# Designing a minibinder against diphthamide biosynthesis protein 2

The chemical problem at this site is how to satisfy a strand's polar backbone, the greasy side chains around it and several nearby charges with one small protein. Every polar group that gives up water on binding needs a new partner, while nonpolar groups need a close fit. The target is diphthamide biosynthesis protein 2 from a flowering plant (Mesangiospermae), possibly just one domain of it, and the binder has 65 residues. All structures and binding outcomes here come from computation, not measurement.

Target: MKHLYAVRYDTAANQFSRDVSHLMKILRRRYYLVEKAKDANIVGILVGTLGVAGYLDIIEQMKNLIKTAGKKSYTLVMGRPNSAKLANFPECEVFVYVSCAQTALLDSKEFLAPVITPFEAVLAFSR

Starting binder: MKRYEYEFKGASYTVIKDEDGNVVRIEITDKDGDTVIFDFSDDYTEEYYESVQDEIEEYIKAFFN

In the starting model, the binder's fourth strand runs alongside a target strand, with binder Thr35, Ile37 and Asp39 making backbone hydrogen bonds to target Thr75 and Val77. The binder's helix lies over target Thr49 to Leu56. This design is the first reference. Each trial alters the reference, and its substitutions are kept only if the variant does better.

## The fourth strand and its neighbours

Trial 1 makes three changes to the binder: Phe38 to Asn, Ser41 to Gln and Asp43 to Lys. The predicted outcome for binding is a decline. In the reference, Phe38 rests against target Val77, Ser41 grazes target Lys85, and Asp43 forms a salt bridge with that lysine and a hydrogen bond to the target's Gly79 backbone. The variant cannot be placed reliably. Losing a hydrophobic contact and putting lysine opposite lysine are both plausible causes.

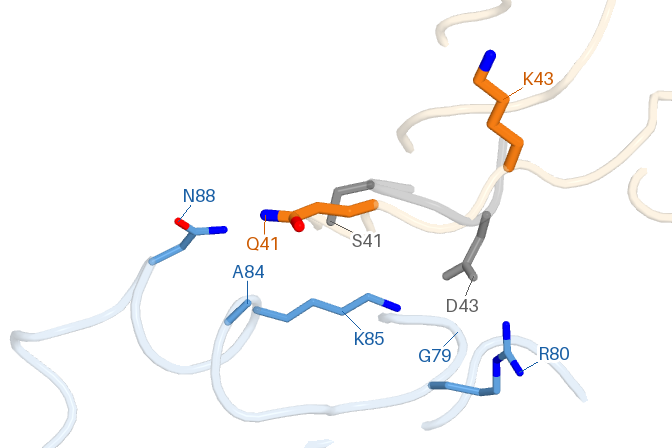
Ser41 to Gln and Asp43 to Lys near target Gly79, Lys85 and Asn88, with old side chains in gray, new ones in orange and target residues in blue. Only one of the repeated predictions is pictured each time, with dashes for its possible hydrogen bonds; the text counts only contacts that most of the models share.

In trial 2, the Asp39 to Phe variant is expected to bind more tightly than the reference. Aspartate offers only its backbone hydrogen bond to target Val77. Phenylalanine keeps that bond and lays its ring against target Met78, Lys85, Asn88 and Phe89, probably burying nonpolar surface that a carboxylate cannot use. The binder shifts, bringing its Asp34 against target Lys63 and giving up the bond from its Asp43 to target Gly79. Phe39 joins the reference.

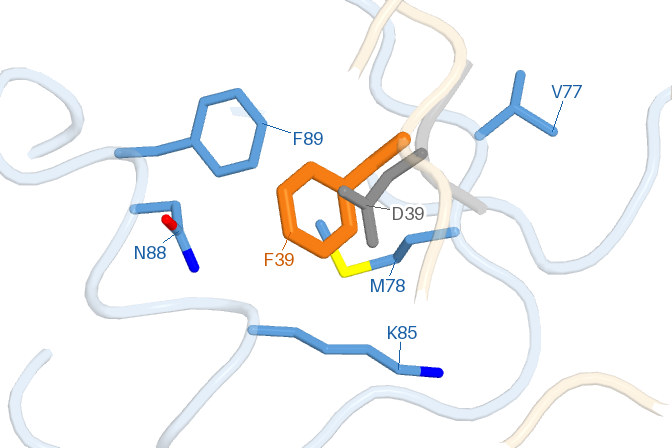
Asp39 to Phe among target Val77, Met78, Lys85, Asn88 and Phe89.

Trial 3 takes Arg25 to Glu, on the binder's third strand. Predicted outcome: loss of affinity. Arginine lies against target Phe89, whereas glutamate finds no lasting partner. The binder also moves, and its Tyr44 leaves target Met78. A long side chain with a flat cationic end generally suits an aromatic ring better than a short anion does, which may explain the difference.

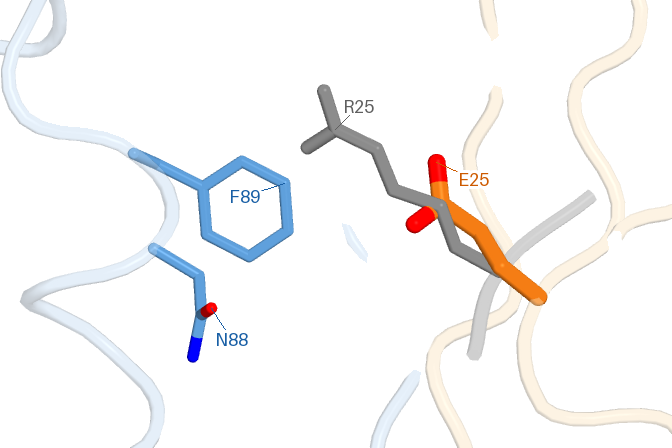
Arg25 to Glu beside target Asn88 and Phe89.

## The surface around target Met78 and Phe89

Trial 4's form of the binder, with Asp30 to Asn, Phe39 to Asp and Ser51 to Lys, is predicted to grip the target far less tightly. No dependable complex emerges. Neither Asp30 nor Ser51 has a steady contact in the reference, so suspicion falls on the loss of the ring, consistent with trial 2. The other two substitutions may still contribute.

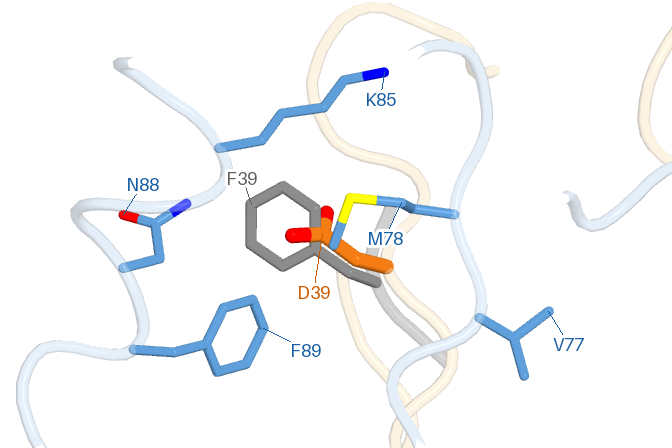
Phe39 to Asp facing target Met78, Lys85, Asn88 and Phe89.

Trial 5 brings in Asp34 to Glu, Phe39 to Glu and Tyr44 to Met. The computed result is a steep decline in binding, and the variant's position is uncertain. All three original residues touch the target: Asp34 pairs with Lys63, Phe39 sits by Phe89, and Tyr44 lies on Met78 and hydrogen bonds to its backbone. A carboxylate seems a poor stand-in for the ring, though its effect is not isolated.

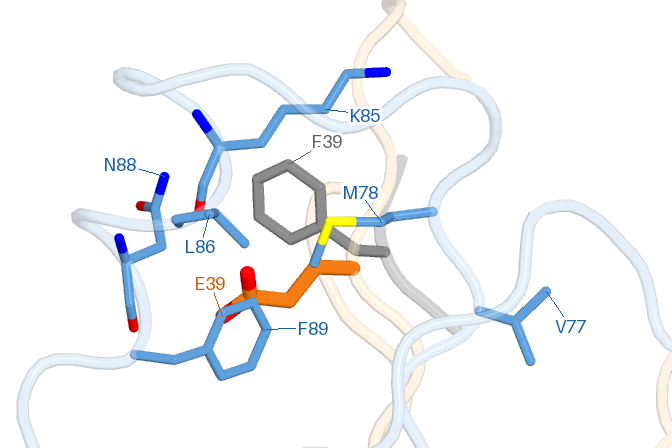
Phe39 to Glu, laid onto the earlier design's pose, near target Met78, Lys85, Leu86 and Phe89.

The Phe39 to Ile variant of trial 6 should, by prediction, bind less tightly than the reference. It has no trustworthy bound arrangement. This single substitution suggests that hydrophobicity alone is not enough: isoleucine branches close to the backbone and probably cannot span the surface from target Met78 to Phe89 as a broad ring does.

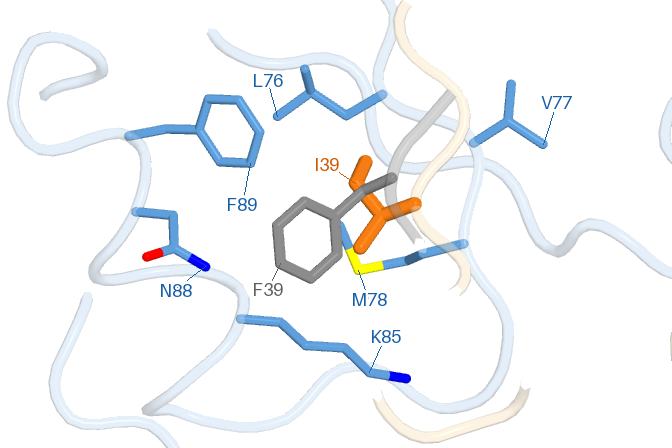
Phe39 to Ile with target Leu76, Met78, Lys85 and Phe89.

Trial 7 combines Phe39 to Asp, Ser41 to Pro and Asp43 to Glu. The prediction is a large loss of affinity, without a credible docked structure. Besides the ring, the variant alters the binder loop where Ser41 touches target Lys85 and Asp43 pairs with its charge. Glutamate preserves that negative charge, but proline restricts the backbone and could compound the loss of Phe39.

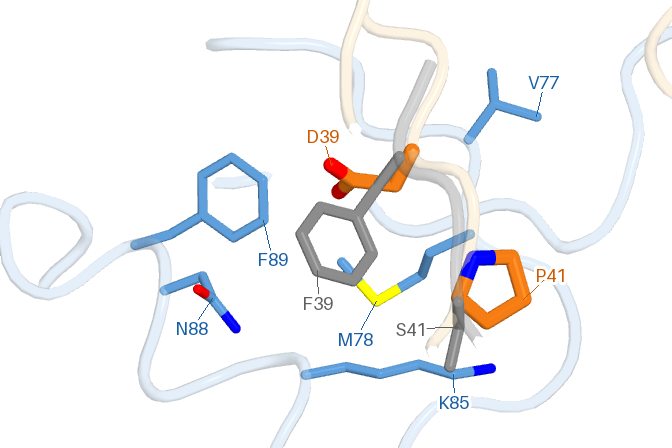
Phe39 to Asp and Ser41 to Pro, laid onto the earlier design's pose, near target Met78, Lys85 and Phe89.

With Arg25 to Tyr, Phe39 to His and Ser41 to Leu, the trial 8 binder is modelled as holding the target much more weakly. Its placement is unresolved. Arg25 and Phe39 both meet target Phe89 in the reference, and Ser41 meets target Lys85. Histidine is aromatic but smaller and more polar than phenylalanine, so rings at 25 and 39 apparently do not suffice in this combination.

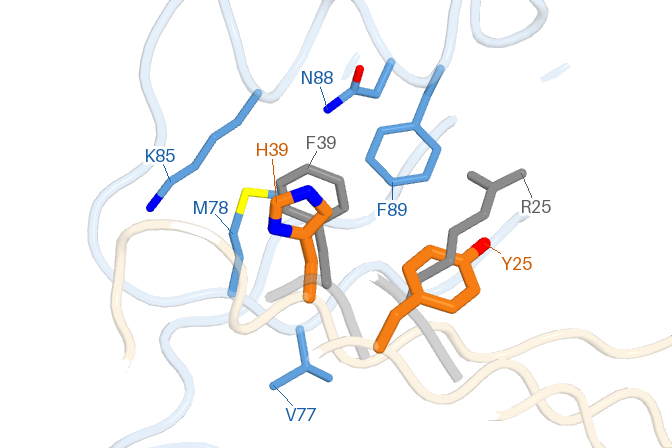
Phe39 to His and Arg25 to Tyr around target Met78, Asn88 and Phe89.

Trial 9 changes Phe39 to Met, Asp43 to Val and Glu55 to Arg. The expected outcome is a sharp decline in binding, with no reliable model of the complex. Methionine is nonpolar but flexible, and valine cannot keep the salt bridge to target Lys85. On the binder's helix, Glu55 hydrogen bonds to target Thr49 and the backbone of Leu50 and Gly51, a role that arginine, a donor, is unlikely to take over. Any of these could matter.

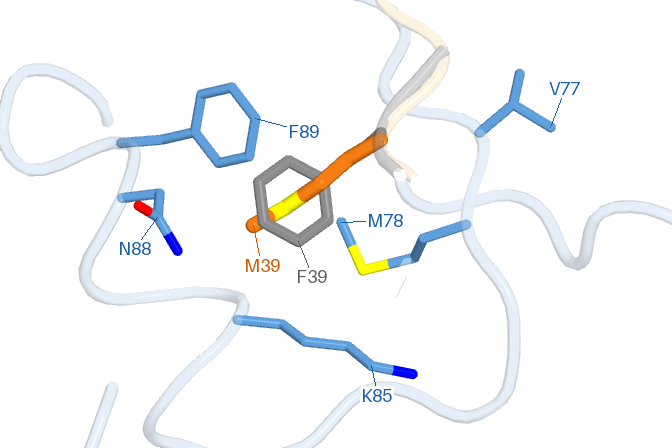
Phe39 to Met facing target Met78, Lys85, Asn88 and Phe89.

Trial 10's Arg25 to Val variant is expected to bind less tightly than the reference, and it cannot be positioned with any certainty. Valine suits a strand and brings no negative charge, so the result of trial 3 is probably about more than glutamate's charge. Both replacements lack arginine's reach toward target Phe89, as well as its cationic tip.

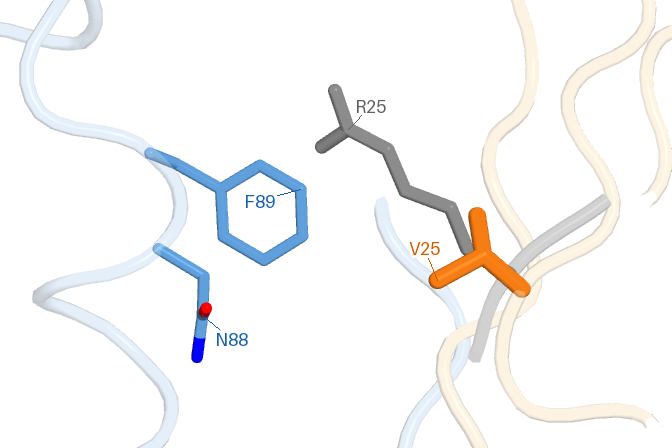
Arg25 to Val beside target Asn88 and Phe89.

Trial 11 carries Arg25 to His, Ile37 to Ala and Tyr48 to Leu. Predicted outcome: a large loss of affinity, with the binding mode left unclear. In the reference, Arg25 touches target Phe89, Ile37 touches target Leu76 and Phe89, and Tyr48 hydrogen bonds to the backbone of target Gly48 and Gly79. Leucine has no hydroxyl, and alanine has little bulk and is a weaker strand former, so several supports may go at once.

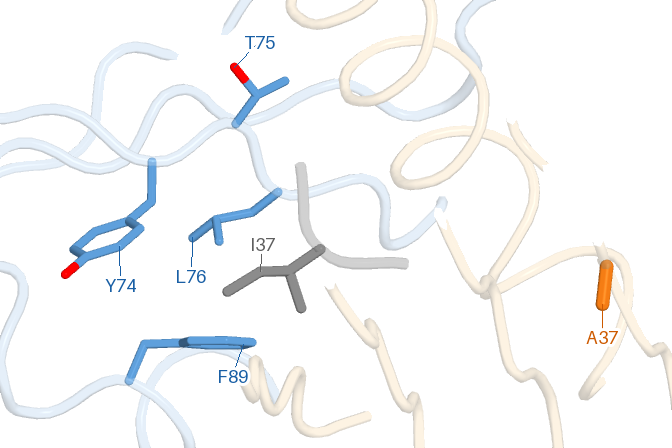
Ile37 to Ala, laid onto the earlier design's pose, by target Thr75, Leu76 and Phe89.

## Where the paired strands meet the helices

The trial 12 form, with Val15 to Glu, Val36 to Ile and Phe63 to Tyr, is predicted to grip the target far more tightly. Val36 touches only target Thr75, while the longer isoleucine also reaches target Leu50 and Val77. Binder positions 15 and 63 make no steady contact before or after, and binder Tyr44 and Tyr48 lose bonds to the target backbone. Better filling at 36 is the visible gain, but it is not isolated and may not explain so large an effect. All three substitutions enter the reference.

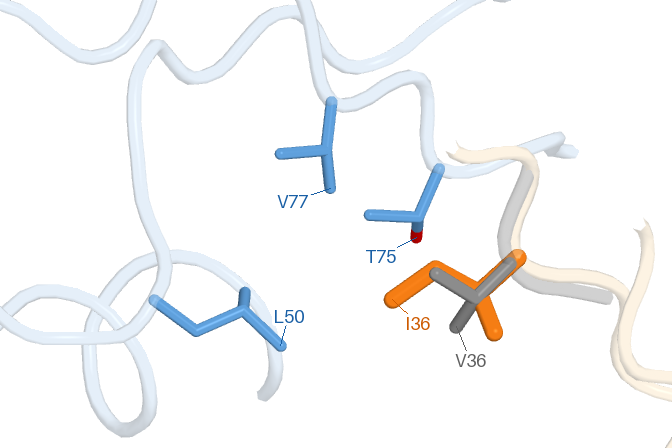
Val36 to Ile against target Leu50, Thr75 and Val77.

Trial 13 introduces Ile37 to Thr, Tyr59 to Ile and Lys61 to Asp. The computed outcome for binding is an improvement. Thr37 keeps the backbone bonds to target Thr75 and Val77 but gives up the side-chain contacts with Leu76 and Phe89. Binder position 59 trades target Leu50 for Val52, Ala53 and Leu56, a hydrophobic patch that should suit isoleucine, while position 61 stays clear of the target.

Elsewhere, binder Thr35 leaves the target strand and Ile36 loses target Leu50. Salt bridges form from binder Asp30 to target Lys63 and from binder Lys31 to target Glu60, although binder Asp32 comes near that glutamate's like charge. The new patch and charge pairs plausibly outweigh the losses, with no single substitution shown to be responsible. This variant becomes the reference.

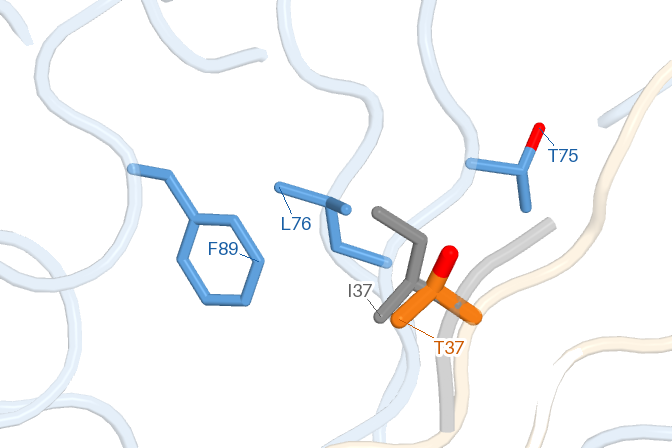
Ile37 to Thr next to target Thr75, Leu76 and Phe89.

## The polar rim and the binder's helix

Trial 14's variant, with Arg25 to Thr, Asp34 to Ser and Glu55 to Tyr, is expected to bind far less tightly than the reference. It yields no convincing complex. In the reference, Arg25 touches target Phe89 and bonds to the Asn88 backbone, Asp34 pairs with target Lys63, and Glu55 bonds to the backbone of target Gly51, Val52 and Ala53. A carboxylate suits exposed backbone NH groups at the start of a helix, and tyrosine probably cannot mimic it, but all three anchors change together.

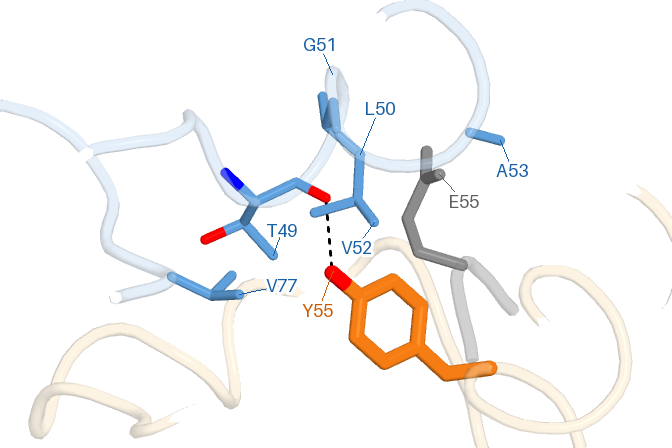
Glu55 to Tyr by target Leu50, Gly51, Val52 and Ala53.

Trial 15 takes Arg25 to Ile, Asp30 to Tyr and Tyr44 to Leu. The prediction is a large loss of affinity. Leu44 gains contact with target Val77 and Met78, where the tyrosine now has no steady partner. However, Ile25 loses target Asn88 and Phe89, and Tyr30 only brushes target Lys63. The binder shifts, also breaking the salt bridges from its Lys31 and Asp32. The added hydrophobic contact apparently cannot repay these losses.

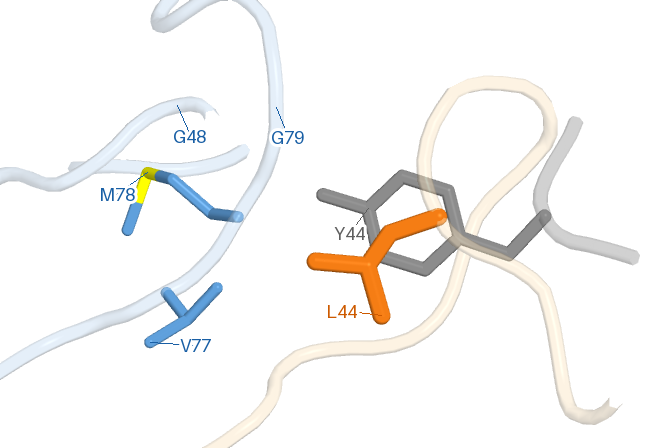
Tyr44 to Leu, with the old binder laid onto the new pose, near target Val77, Met78 and Gly79.

Carrying Phe38 to Met, Tyr48 to Phe and Tyr63 to Met, the trial 16 binder has a much weaker predicted grip. Met38 still meets target Val77. Phe48, lacking the hydroxyl, loses the hydrogen bonds to target Thr49 and the Gly79 backbone, and Met63 does not keep tyrosine's contact with target Leu56. Binder Ile59 also leaves target Ala53 and Leu56, and Lys31 loses its salt bridge. Both tyrosines may help seat the helix.

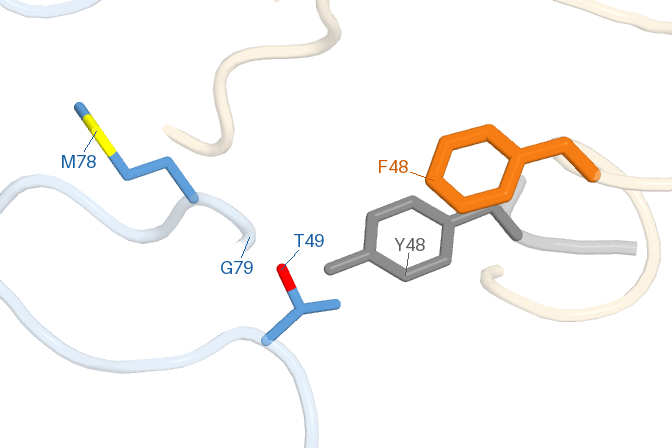
Tyr48 to Phe near target Thr49, Met78 and Gly79.

Trial 17 makes the substitutions Arg25 to Met, Asp32 to Ala and Tyr63 to Glu. The modelled outcome is a steep decline in binding, and none of the new residues holds a contact. Methionine is long yet misses target Asn88 and Phe89, hinting that arginine's end group matters too. Alanine removes the like charge near target Glu60, but also the salt bridge to target Lys63. Glu63 gives up target Leu56, an unlikely partner for a carboxylate.

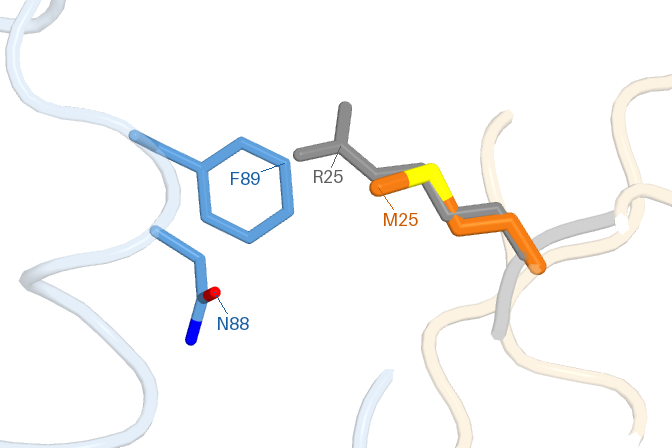
Arg25 to Met beside target Asn88 and Phe89.

In trial 18, the variant with Asp20 to Lys, Thr37 to Ile and Tyr48 to Glu is expected to bind less tightly than the reference. Position 20 stays off the interface. Ile37 regains target Leu76 and Phe89, and Glu48 keeps a hydrogen bond to target Thr49 but not to Gly79. The binder shifts, restoring its Thr35 to the target strand while breaking the salt bridges from Asp30 and Lys31. This partly reverses trial 13, suggesting that longer strand pairing may compete with those charge pairs.

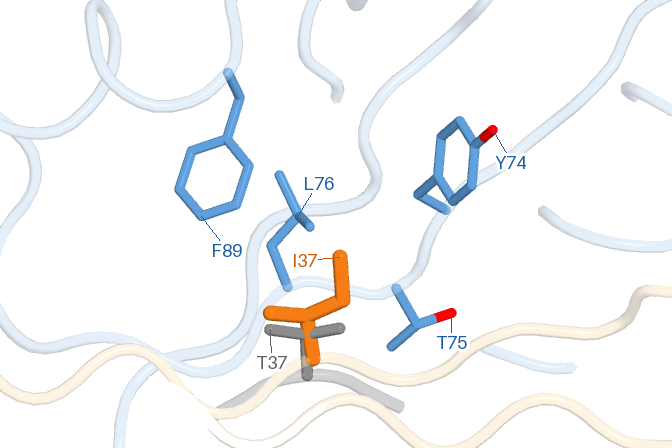
Thr37 to Ile next to target Tyr74, Thr75, Leu76 and Phe89.

Trial 19 combines Ile36 to Trp, Thr37 to Ile and Glu55 to Met. Predicted outcome: a large loss of affinity. Tryptophan reaches beyond target Thr75 to the target's Leu50 and Ile59, and Ile37 again meets Leu76 and Phe89. Met55, however, loses the backbone bonds to target Gly51 through Ala53. In the shifted complex, binder Arg25 leaves target Phe89, Lys31 leaves Glu60, and Tyr48 loses its bond to Thr49. Extra bulk seems not to compensate for displaced anchors.

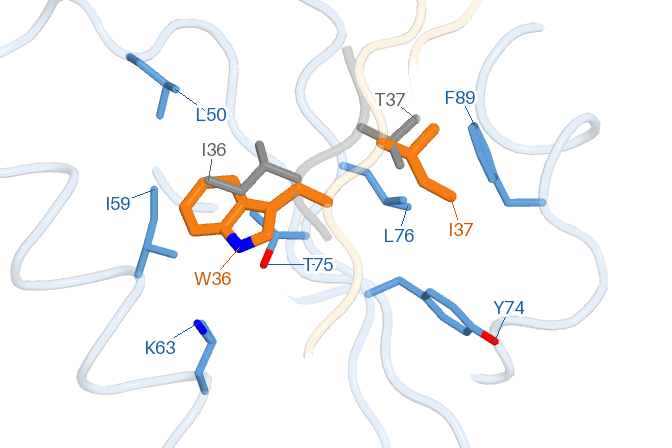
Thr37 to Ile and Ile36 to Trp among target Leu50, Ile59, Thr75, Leu76 and Phe89.

## What this target wants from a binder

The best design is the trial 13 variant, predicted to bind far better than the start and modelled with a confident interface. It carries Glu15, Ile36, Thr37, Phe39, Ile59, Asp61 and Tyr63.

Final binder: MKRYEYEFKGASYTEIKDEDGNVVRIEITDKDGDTITFFFSDDYTEEYYESVQDEIEEIIDAYFN

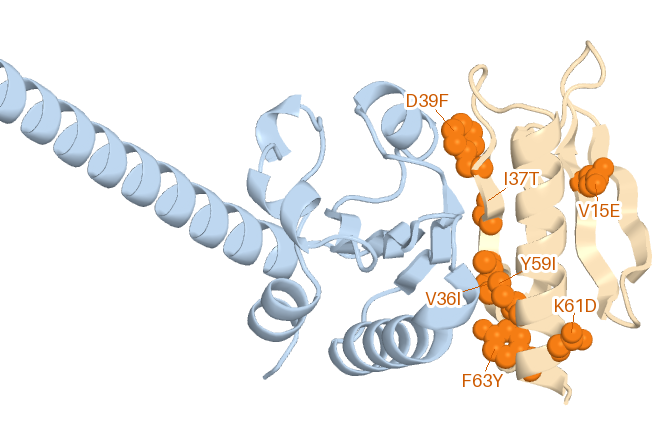
The whole final complex, with the target in pale blue, the binder in pale orange and side chains that differ from the start as orange spheres.

The predictions favor a strand paired with target Thr75 and Val77 through the backbone of binder positions 37 and 39. Single substitutions give the clearest support to phenylalanine at 39, spanning target Met78, Lys85, Asn88 and Phe89, and arginine at 25, reaching Phe89.

The other preferences are inferred from combined substitutions. They favor moderate branched side chains at binder positions 36 and 37, a hydrophobic Phe38 on target Val77, and Ile59 and Tyr63 over the patch around target Leu56. At the rim, they favor Tyr48's hydroxyl toward target Thr49 and Gly79, Glu55's carboxylate against the backbone of target Gly51 to Ala53, aspartates at 30, 32 and 34 around target Lys63, and Lys31 opposite target Glu60.

The predictions argue against charged or smaller residues at 39, against replacing Arg25, and against adding hydrophobic contact at the cost of the rim's hydrogen bonds and salt bridges.